User: An isoleucine sits on the last helix of my target, a bacterial putative 2'-deoxynucleoside 5'-phosphate N-hydrolase 1. How does this minibinder meet it?

Target: MNIYFSCSITGGRNDQQIYQKMVEFMVARGHEVLTAHLSKADILEDERVISPLEVYQRDVKWVDQCDVLIAEVSTPSHGVGYEIALALLQEKPVLCCYQSGHTVSKMILGNTHPTLSLYAYQDAQDVLGELDRYLRALEISA

Starting binder: MSKEHVTLTDKDLENLRKLVKEDPAYKKMFRKNGYQAVQQMAVLIRKGATEEEIQKFLEKGLQ

Predicted starting complex, target first:
Amino acid sequence: MNIYFSCSITGGRNDQQIYQKMVEFMVARGHEVLTAHLSKADILEDERVISPLEVYQRDVKWVDQCDVLIAEVSTPSHGVGYEIALALLQEKPVLCCYQSGHTVSKMILGNTHPTLSLYAYQDAQDVLGELDRYLRALEISA
Amino acid sequence: MSKEHVTLTDKDLENLRKLVKEDPAYKKMFRKNGYQAVQQMAVLIRKGATEEEIQKFLEKGLQ
Repeated sequence: MNIYFSCSITGGRNDQQIYQKMVEFMVARGHEVLTAHLSKADILEDERVISPLEVYQRDVKWVDQCDVLIAEVSTPSHGVGYEIALALLQEKPVLCCYQSGHTVSKMILGNTHPTLSLYAYQDAQDVLGELDRYLRALEISA
Repeated sequence: MSKEHVTLTDKDLENLRKLVKEDPAYKKMFRKNGYQAVQQMAVLIRKGATEEEIQKFLEKGLQ
């Protein structure tokens, strides 16, 4: 499947490690992750060299092309929130994952869109396990 | 977050695959009714729900 992985580019070192693990897992399962570069440690420098227009056009095109949007929402991001909303308006399946105990926006937690799923995870093994089950169920029912 | 989160097993996924193969009407269930509906259907299958009970679940959908 074509996966749009959505995450904060300003996340801390721990957030970067979980992003990388999630992307590596999805790629290892044979999925195309359109946004795999967002899991890299040097993403902030890469994003500085492209214009806001180029970022916007690229990411909107990738959301349009995706079969599913997977978001890590432990760290607040305007871009992640925008991409979730855009994907849901296009009737794309969305899974939002966050570390248990983190504050997540009520705009996500209270969202009743039938194709939005939320998962509060305890650790990397937990979120990777649920990600596997979710994607396998999606492939079966697609 | 749903209070009704269900951790799917390999058996649940196999049962879902069989169901979709037998009746293509289930194929779009994930896109229309979402992952939570798939989880609830897996629970129904574990409990031995009849095809009639599963069809009634789909007609009502998950809110």

Reply: Structures and binding outcomes here are all computed, not measured. That residue, Ile140, meets the binder's first helix, while Tyr35 on its third helix reaches the target's Glu130. Residues I number above 100 belong to the target, the rest to the binder. Each candidate is built on and compared with the reference, the best design so far.

User: Is the candidate with glutamate in place of Asp10 and proline in place of Arg17 predicted to bind more strongly?

Reply: No, it appears to bind more weakly. Glu10 keeps the salt bridge to Arg136 but approaches the like-charged Asp132. Pro17 still touches Ile140, though Leu13 no longer does. Repulsion or a proline-strained first helix could be responsible.

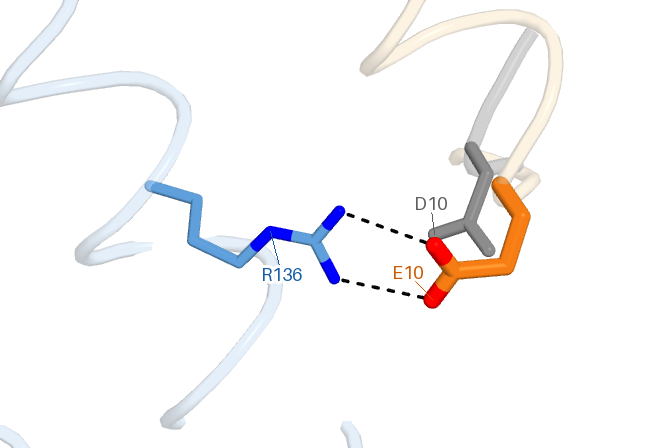
Glutamate (orange) in place of Asp10 (gray), with the target's Arg136 (blue). The close-ups each come from a single predicted structure, whose polar contacts are dashed; the text follows the consensus of the predictions, so the two can differ.

User: Do glutamate in place of Lys18 and valine in place of Lys28 make a better binder?

Reply: Yes, they are predicted to, and both enter the reference. Neither new residue holds a target contact. On the second helix, Lys27 and Arg31 gain hydrogen bonds to the backbone of Ala142 and Ser141, while Phe30 loses packing. Neither replacement can be credited alone.

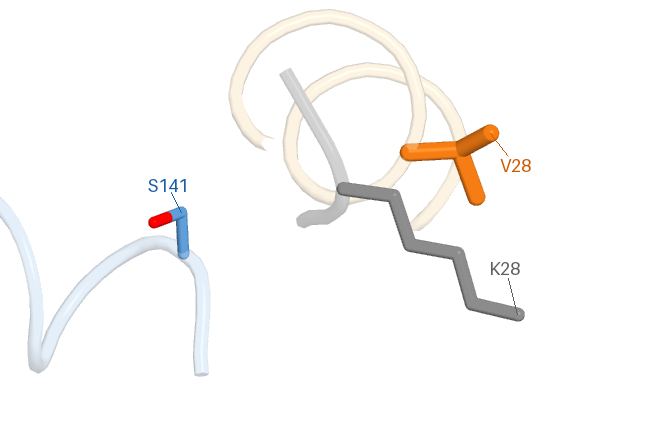
Valine in place of Lys28, with the target's Ser141.

User: Does alanine in place of Gly34 bring stronger binding than the reference?

Reply: No, predicted binding weakens greatly. This loop glycine grazes Pro114 and Thr115; alanine rests against Pro114, and Leu13 loses Ile140. The turn may need glycine's small size or flexibility.

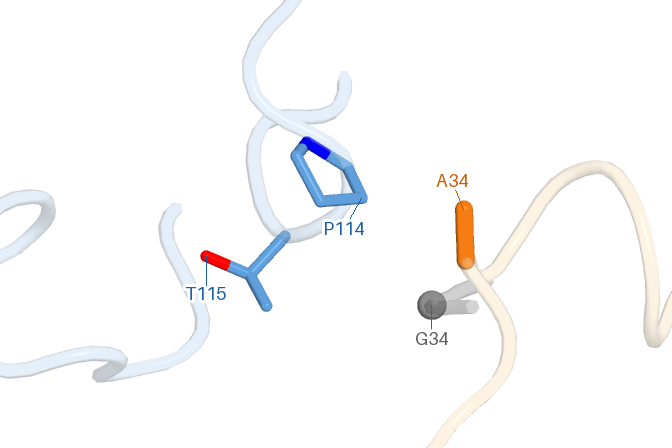
Alanine in place of Gly34, with the target's Pro114 and Thr115.

User: Are isoleucine in place of Thr7 and asparagine in place of Lys32 predicted to strengthen binding?

Reply: No, it appears far weaker. Loop position 7 still lies against Arg133, and position 32 on the second helix stays peripheral, so the contacts leave this unexplained.

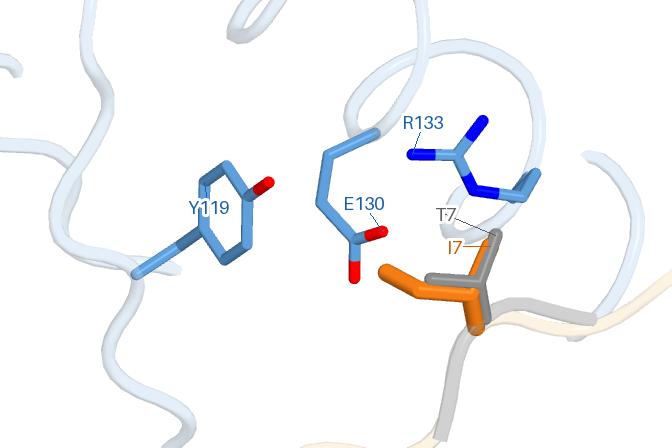
Isoleucine in place of Thr7, with the target's Tyr119, Glu130 and Arg133.

User: Does isoleucine in place of His5 make a better binder?

Reply: No, a worse one, by prediction. In the opening loop, histidine lies against Tyr119 and Glu130, whereas isoleucine holds neither. A polar ring probably suits those neighbors better.

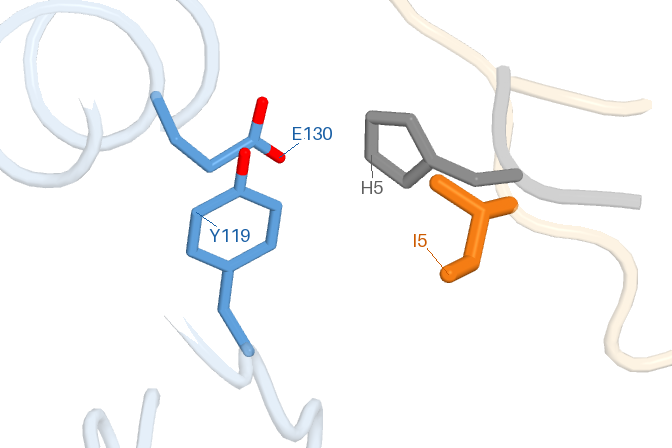
Isoleucine in place of His5, with the target's Tyr119 and Glu130.

User: Do lysine in place of Arg17 and tyrosine in place of Arg31 strengthen binding?

Reply: No, modelled binding weakens sharply, with no reliable placement of the binder. In the reference, Arg17 touches Ile140 and Arg31 hydrogen-bonds to the Ser141 backbone; either could matter.

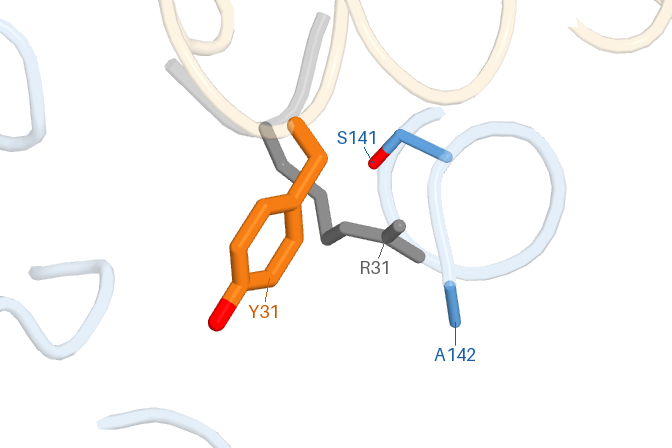
Tyrosine in place of Arg31, with the target's Ser141 and Ala142.

User: Is tryptophan in place of Val20 predicted to tighten binding?

Reply: No, it appears much weaker. From the first helix, tryptophan keeps Ile140 and adds Ser141, and Phe30 regains packing, but Lys27 and Arg31 lose their bonds to the target's backbone. The bulky ring may displace them.

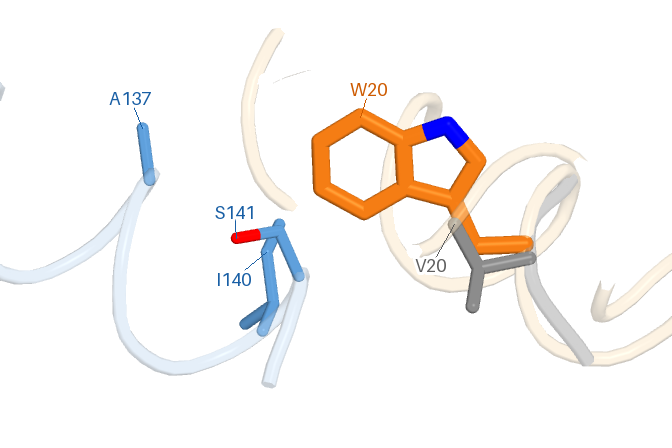
Tryptophan in place of Val20, with the target's Ala137, Ile140 and Ser141.

User: Does serine in place of Thr7 improve the binder?

Reply: No, it is predicted to be far worse. Threonine rests on Arg133, while serine only brushes it and Glu130, suggesting that threonine's methyl group supplies useful packing.

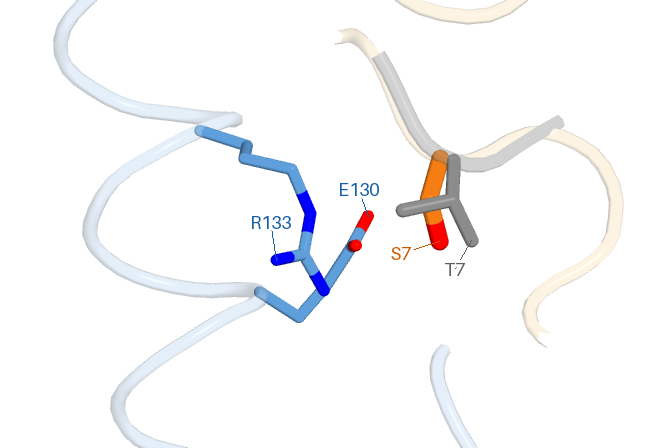
Serine in place of Thr7, with the target's Glu130 and Arg133.

User: Does methionine in place of Val38 bring stronger binding?

Reply: Yes, stronger binding is predicted, and this becomes the reference. Valine on the third helix scarcely reaches Ala137; methionine covers both Ala137 and Ile140. Its longer nonpolar chain plausibly fills a gap, although Tyr35 loses Ser117.

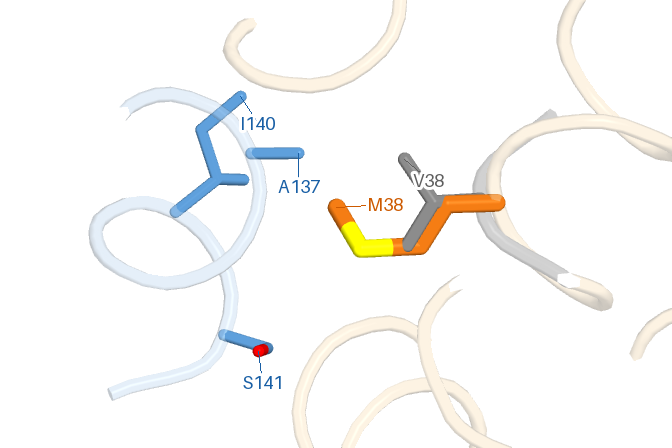
Methionine in place of Val38, with the target's Ala137, Ile140 and Ser141.

User: With methionine in place of Leu8 and glutamate in place of Tyr35, is binding predicted to be stronger?

Reply: No, it appears far weaker, and the binder's position becomes uncertain. Loop residue Leu8 is marginal, but Tyr35 covers Tyr134 and Ala137 and hydrogen-bonds to Glu130, which glutamate might repel.

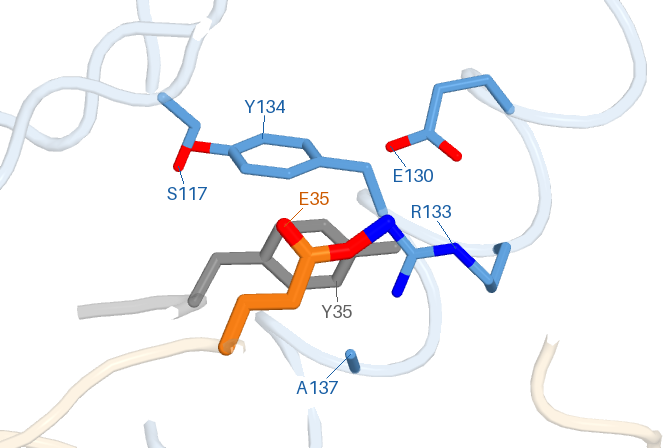
Glutamate in place of Tyr35, with the target's Glu130, Tyr134 and Ala137.

User: Do methionine in place of Arg17 and glutamate in place of Gln39 make a better binder?

Reply: No, a far worse one is predicted. Met17 keeps Ile140 and removes a like charge near Arg136, but the binder shifts, and His5 and Tyr35 lose hydrogen bonds to Glu130. Gln39 on the third helix skims Glu130, so an acid there may be repelled.

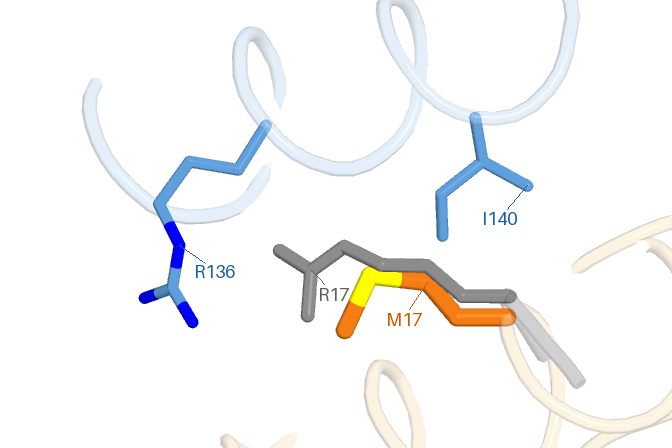
Methionine in place of Arg17, with the target's Arg136 and Ile140.

User: Do alanine in place of Gly34 and leucine in place of Tyr35 strengthen binding?

Reply: No, computed binding falls steeply. Ala34 meets Thr115; Leu35 keeps Tyr134 but loses Ala137 and the Glu130 hydrogen bond. Val20 and Met38 also leave Ile140. Alanine already does harm alone, so leucine's share is unclear.

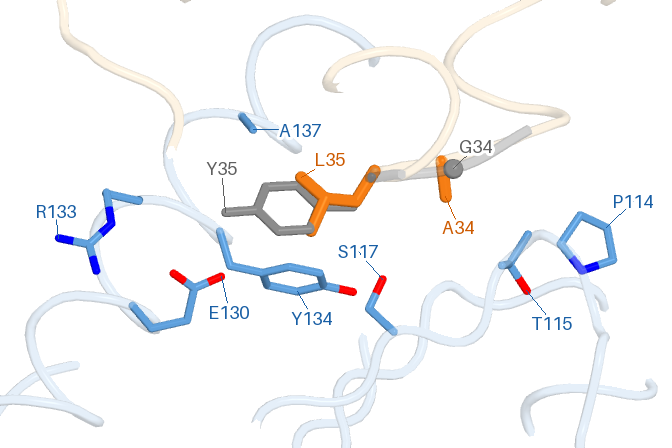
Leucine in place of Tyr35 and alanine in place of Gly34, with the target's Thr115, Glu130 and Tyr134.

User: Are isoleucine in place of Leu8 and isoleucine in place of Asp10 predicted to tighten binding?

Reply: No, it appears much weaker, with no dependable arrangement. Leu8 only skirts Arg133 and Ala137, so losing the charge that pairs Asp10 with Arg136 is a plausible, unproven cause.

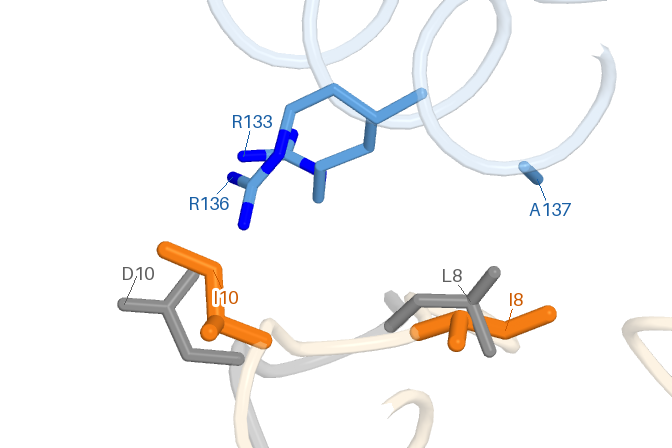
Isoleucines in place of Leu8 and Asp10, overlaid on the reference pose, with the target's Arg133, Arg136 and Ala137.

User: Do glutamate in place of Leu13 and methionine in place of Phe30 improve the binder?

Reply: No, the prediction is far worse. Glu13 gains a salt bridge to Arg136 but gives up Ala137, and Val20 loses Ile140. Position 30 remains marginal. A charge may fit this nonpolar patch poorly, or Phe30 may support the fold.

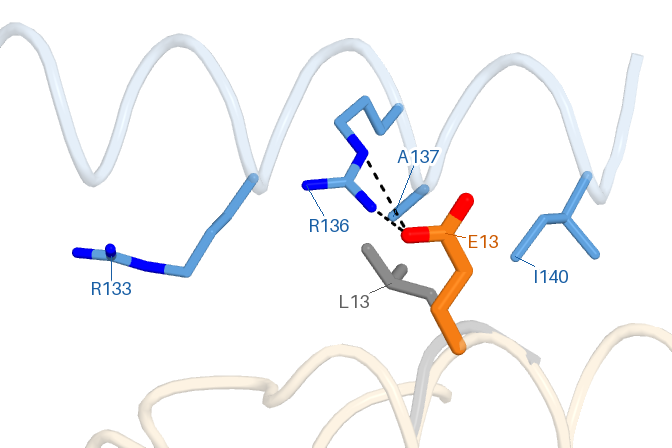
Glutamate in place of Leu13, with the target's Arg136, Ala137 and Ile140.

User: Does methionine in place of Arg31 bring stronger binding?

Reply: No, predicted binding weakens greatly, and no trustworthy complex emerges. Arginine donates hydrogen bonds to the backbone of Ser141 and Ala142. Methionine's side chain cannot, which likely removes an anchor.

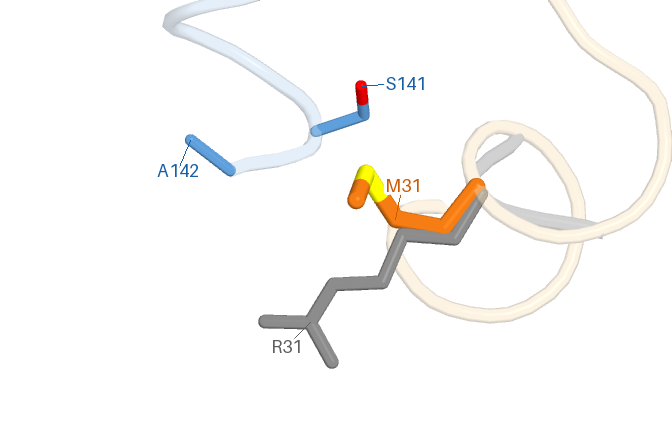
Methionine in place of Arg31, overlaid on the reference pose, with the target's Ser141 and Ala142.

User: With asparagine in place of Gln40 and lysine in place of Gln55, is stronger binding predicted?

Reply: Yes, it appears stronger, and both join the reference. These positions, on the third and fourth helices, have no lasting target contact before or after. Tyr35 gains packing against Glu130, but the contacts do not show why.

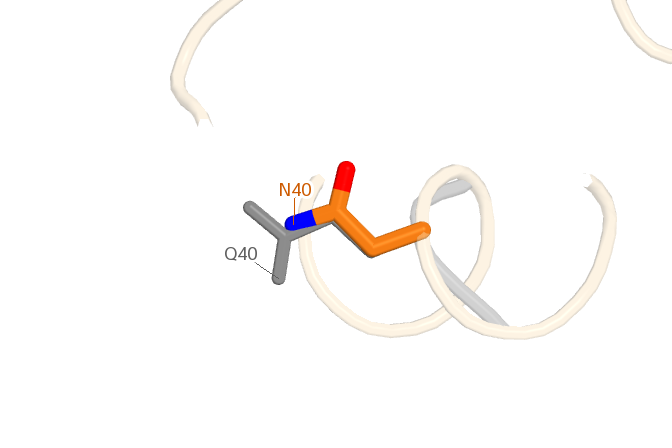
Asparagine in place of Gln40, with no target residue near enough to draw.

User: Do asparagine in place of Asp10 and glycine in place of Tyr35 make a better binder?

Reply: No, a much worse one is expected, and it cannot be placed reliably. The charge facing Arg136 goes, along with the ring spanning Ser117, Glu130, Tyr134 and Ala137; both losses may contribute.

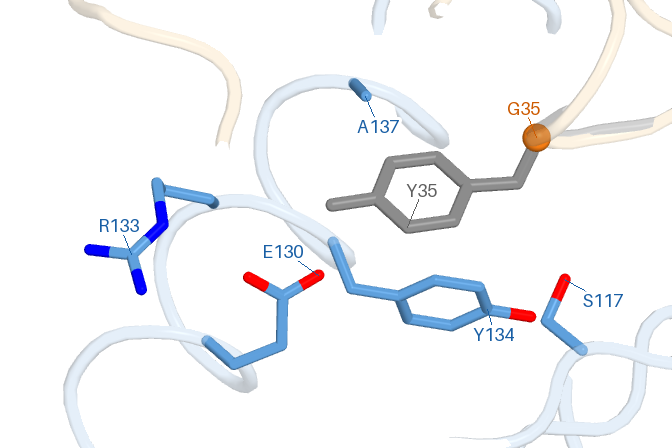
Glycine in place of Tyr35, overlaid on the reference pose, with the target's Ser117, Glu130, Tyr134 and Ala137.

User: Does asparagine in place of His5 strengthen binding?

Reply: No, modelled binding weakens. Asparagine keeps Tyr119, but both it and Tyr35 lack the earlier packing against Glu130. Polarity alone seems not to substitute for histidine's ring.

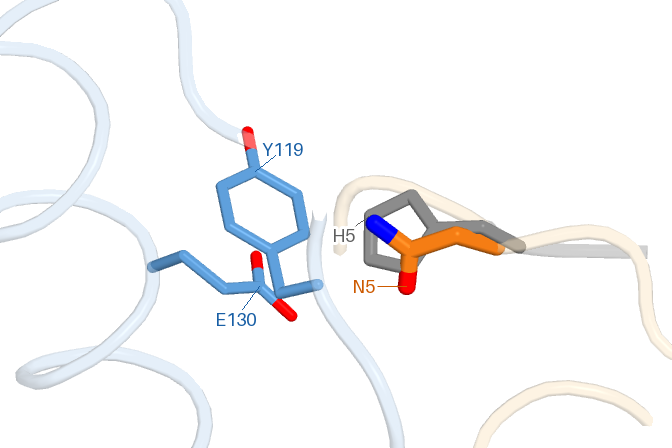
Asparagine in place of His5, with the target's Tyr119 and Glu130.

User: Which design is best overall?

Reply: The one carrying Glu18, Val28, Met38, Asn40 and Lys55. It is predicted to bind far better than the start, with a confidently modelled interface.

Its sequence: MSKEHVTLTDKDLENLRELVKEDPAYKVMFRKNGYQAMQNMAVLIRKGATEEEIKKFLEKGLQ

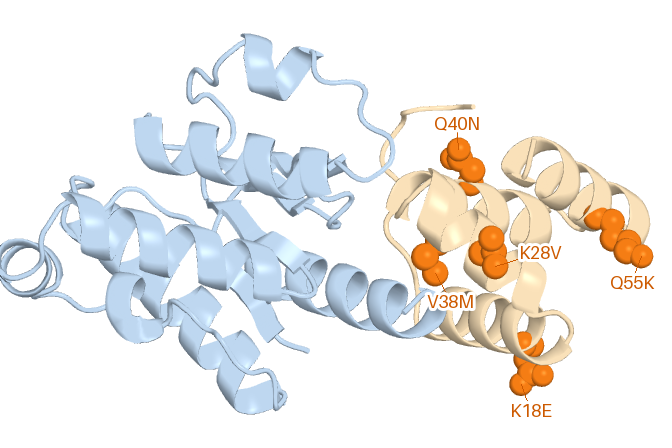
The final complex, target pale blue and binder pale orange, with changed side chains as orange spheres.

User: What does this target want from a binder?

Reply: The predictions favor nonpolar cover over Ala137 and Ile140, supplied by Leu13, a compact Val20 and a long Met38. Around that patch, they favor aspartate at 10 for Arg136, arginine at 31 for the target's terminal backbone, and tyrosine at 35 for Tyr134 and Glu130. In the loops, they prefer His5 against Tyr119 and Glu130, Thr7 against Arg133, and glycine at 34.

They disfavor great bulk at 20, trimming Thr7, and removing the ring at 5 or the hydrogen-bond donors at 31. Acids at 13, 35 or 39 and proline at 17 also look risky, though that evidence comes only from paired replacements.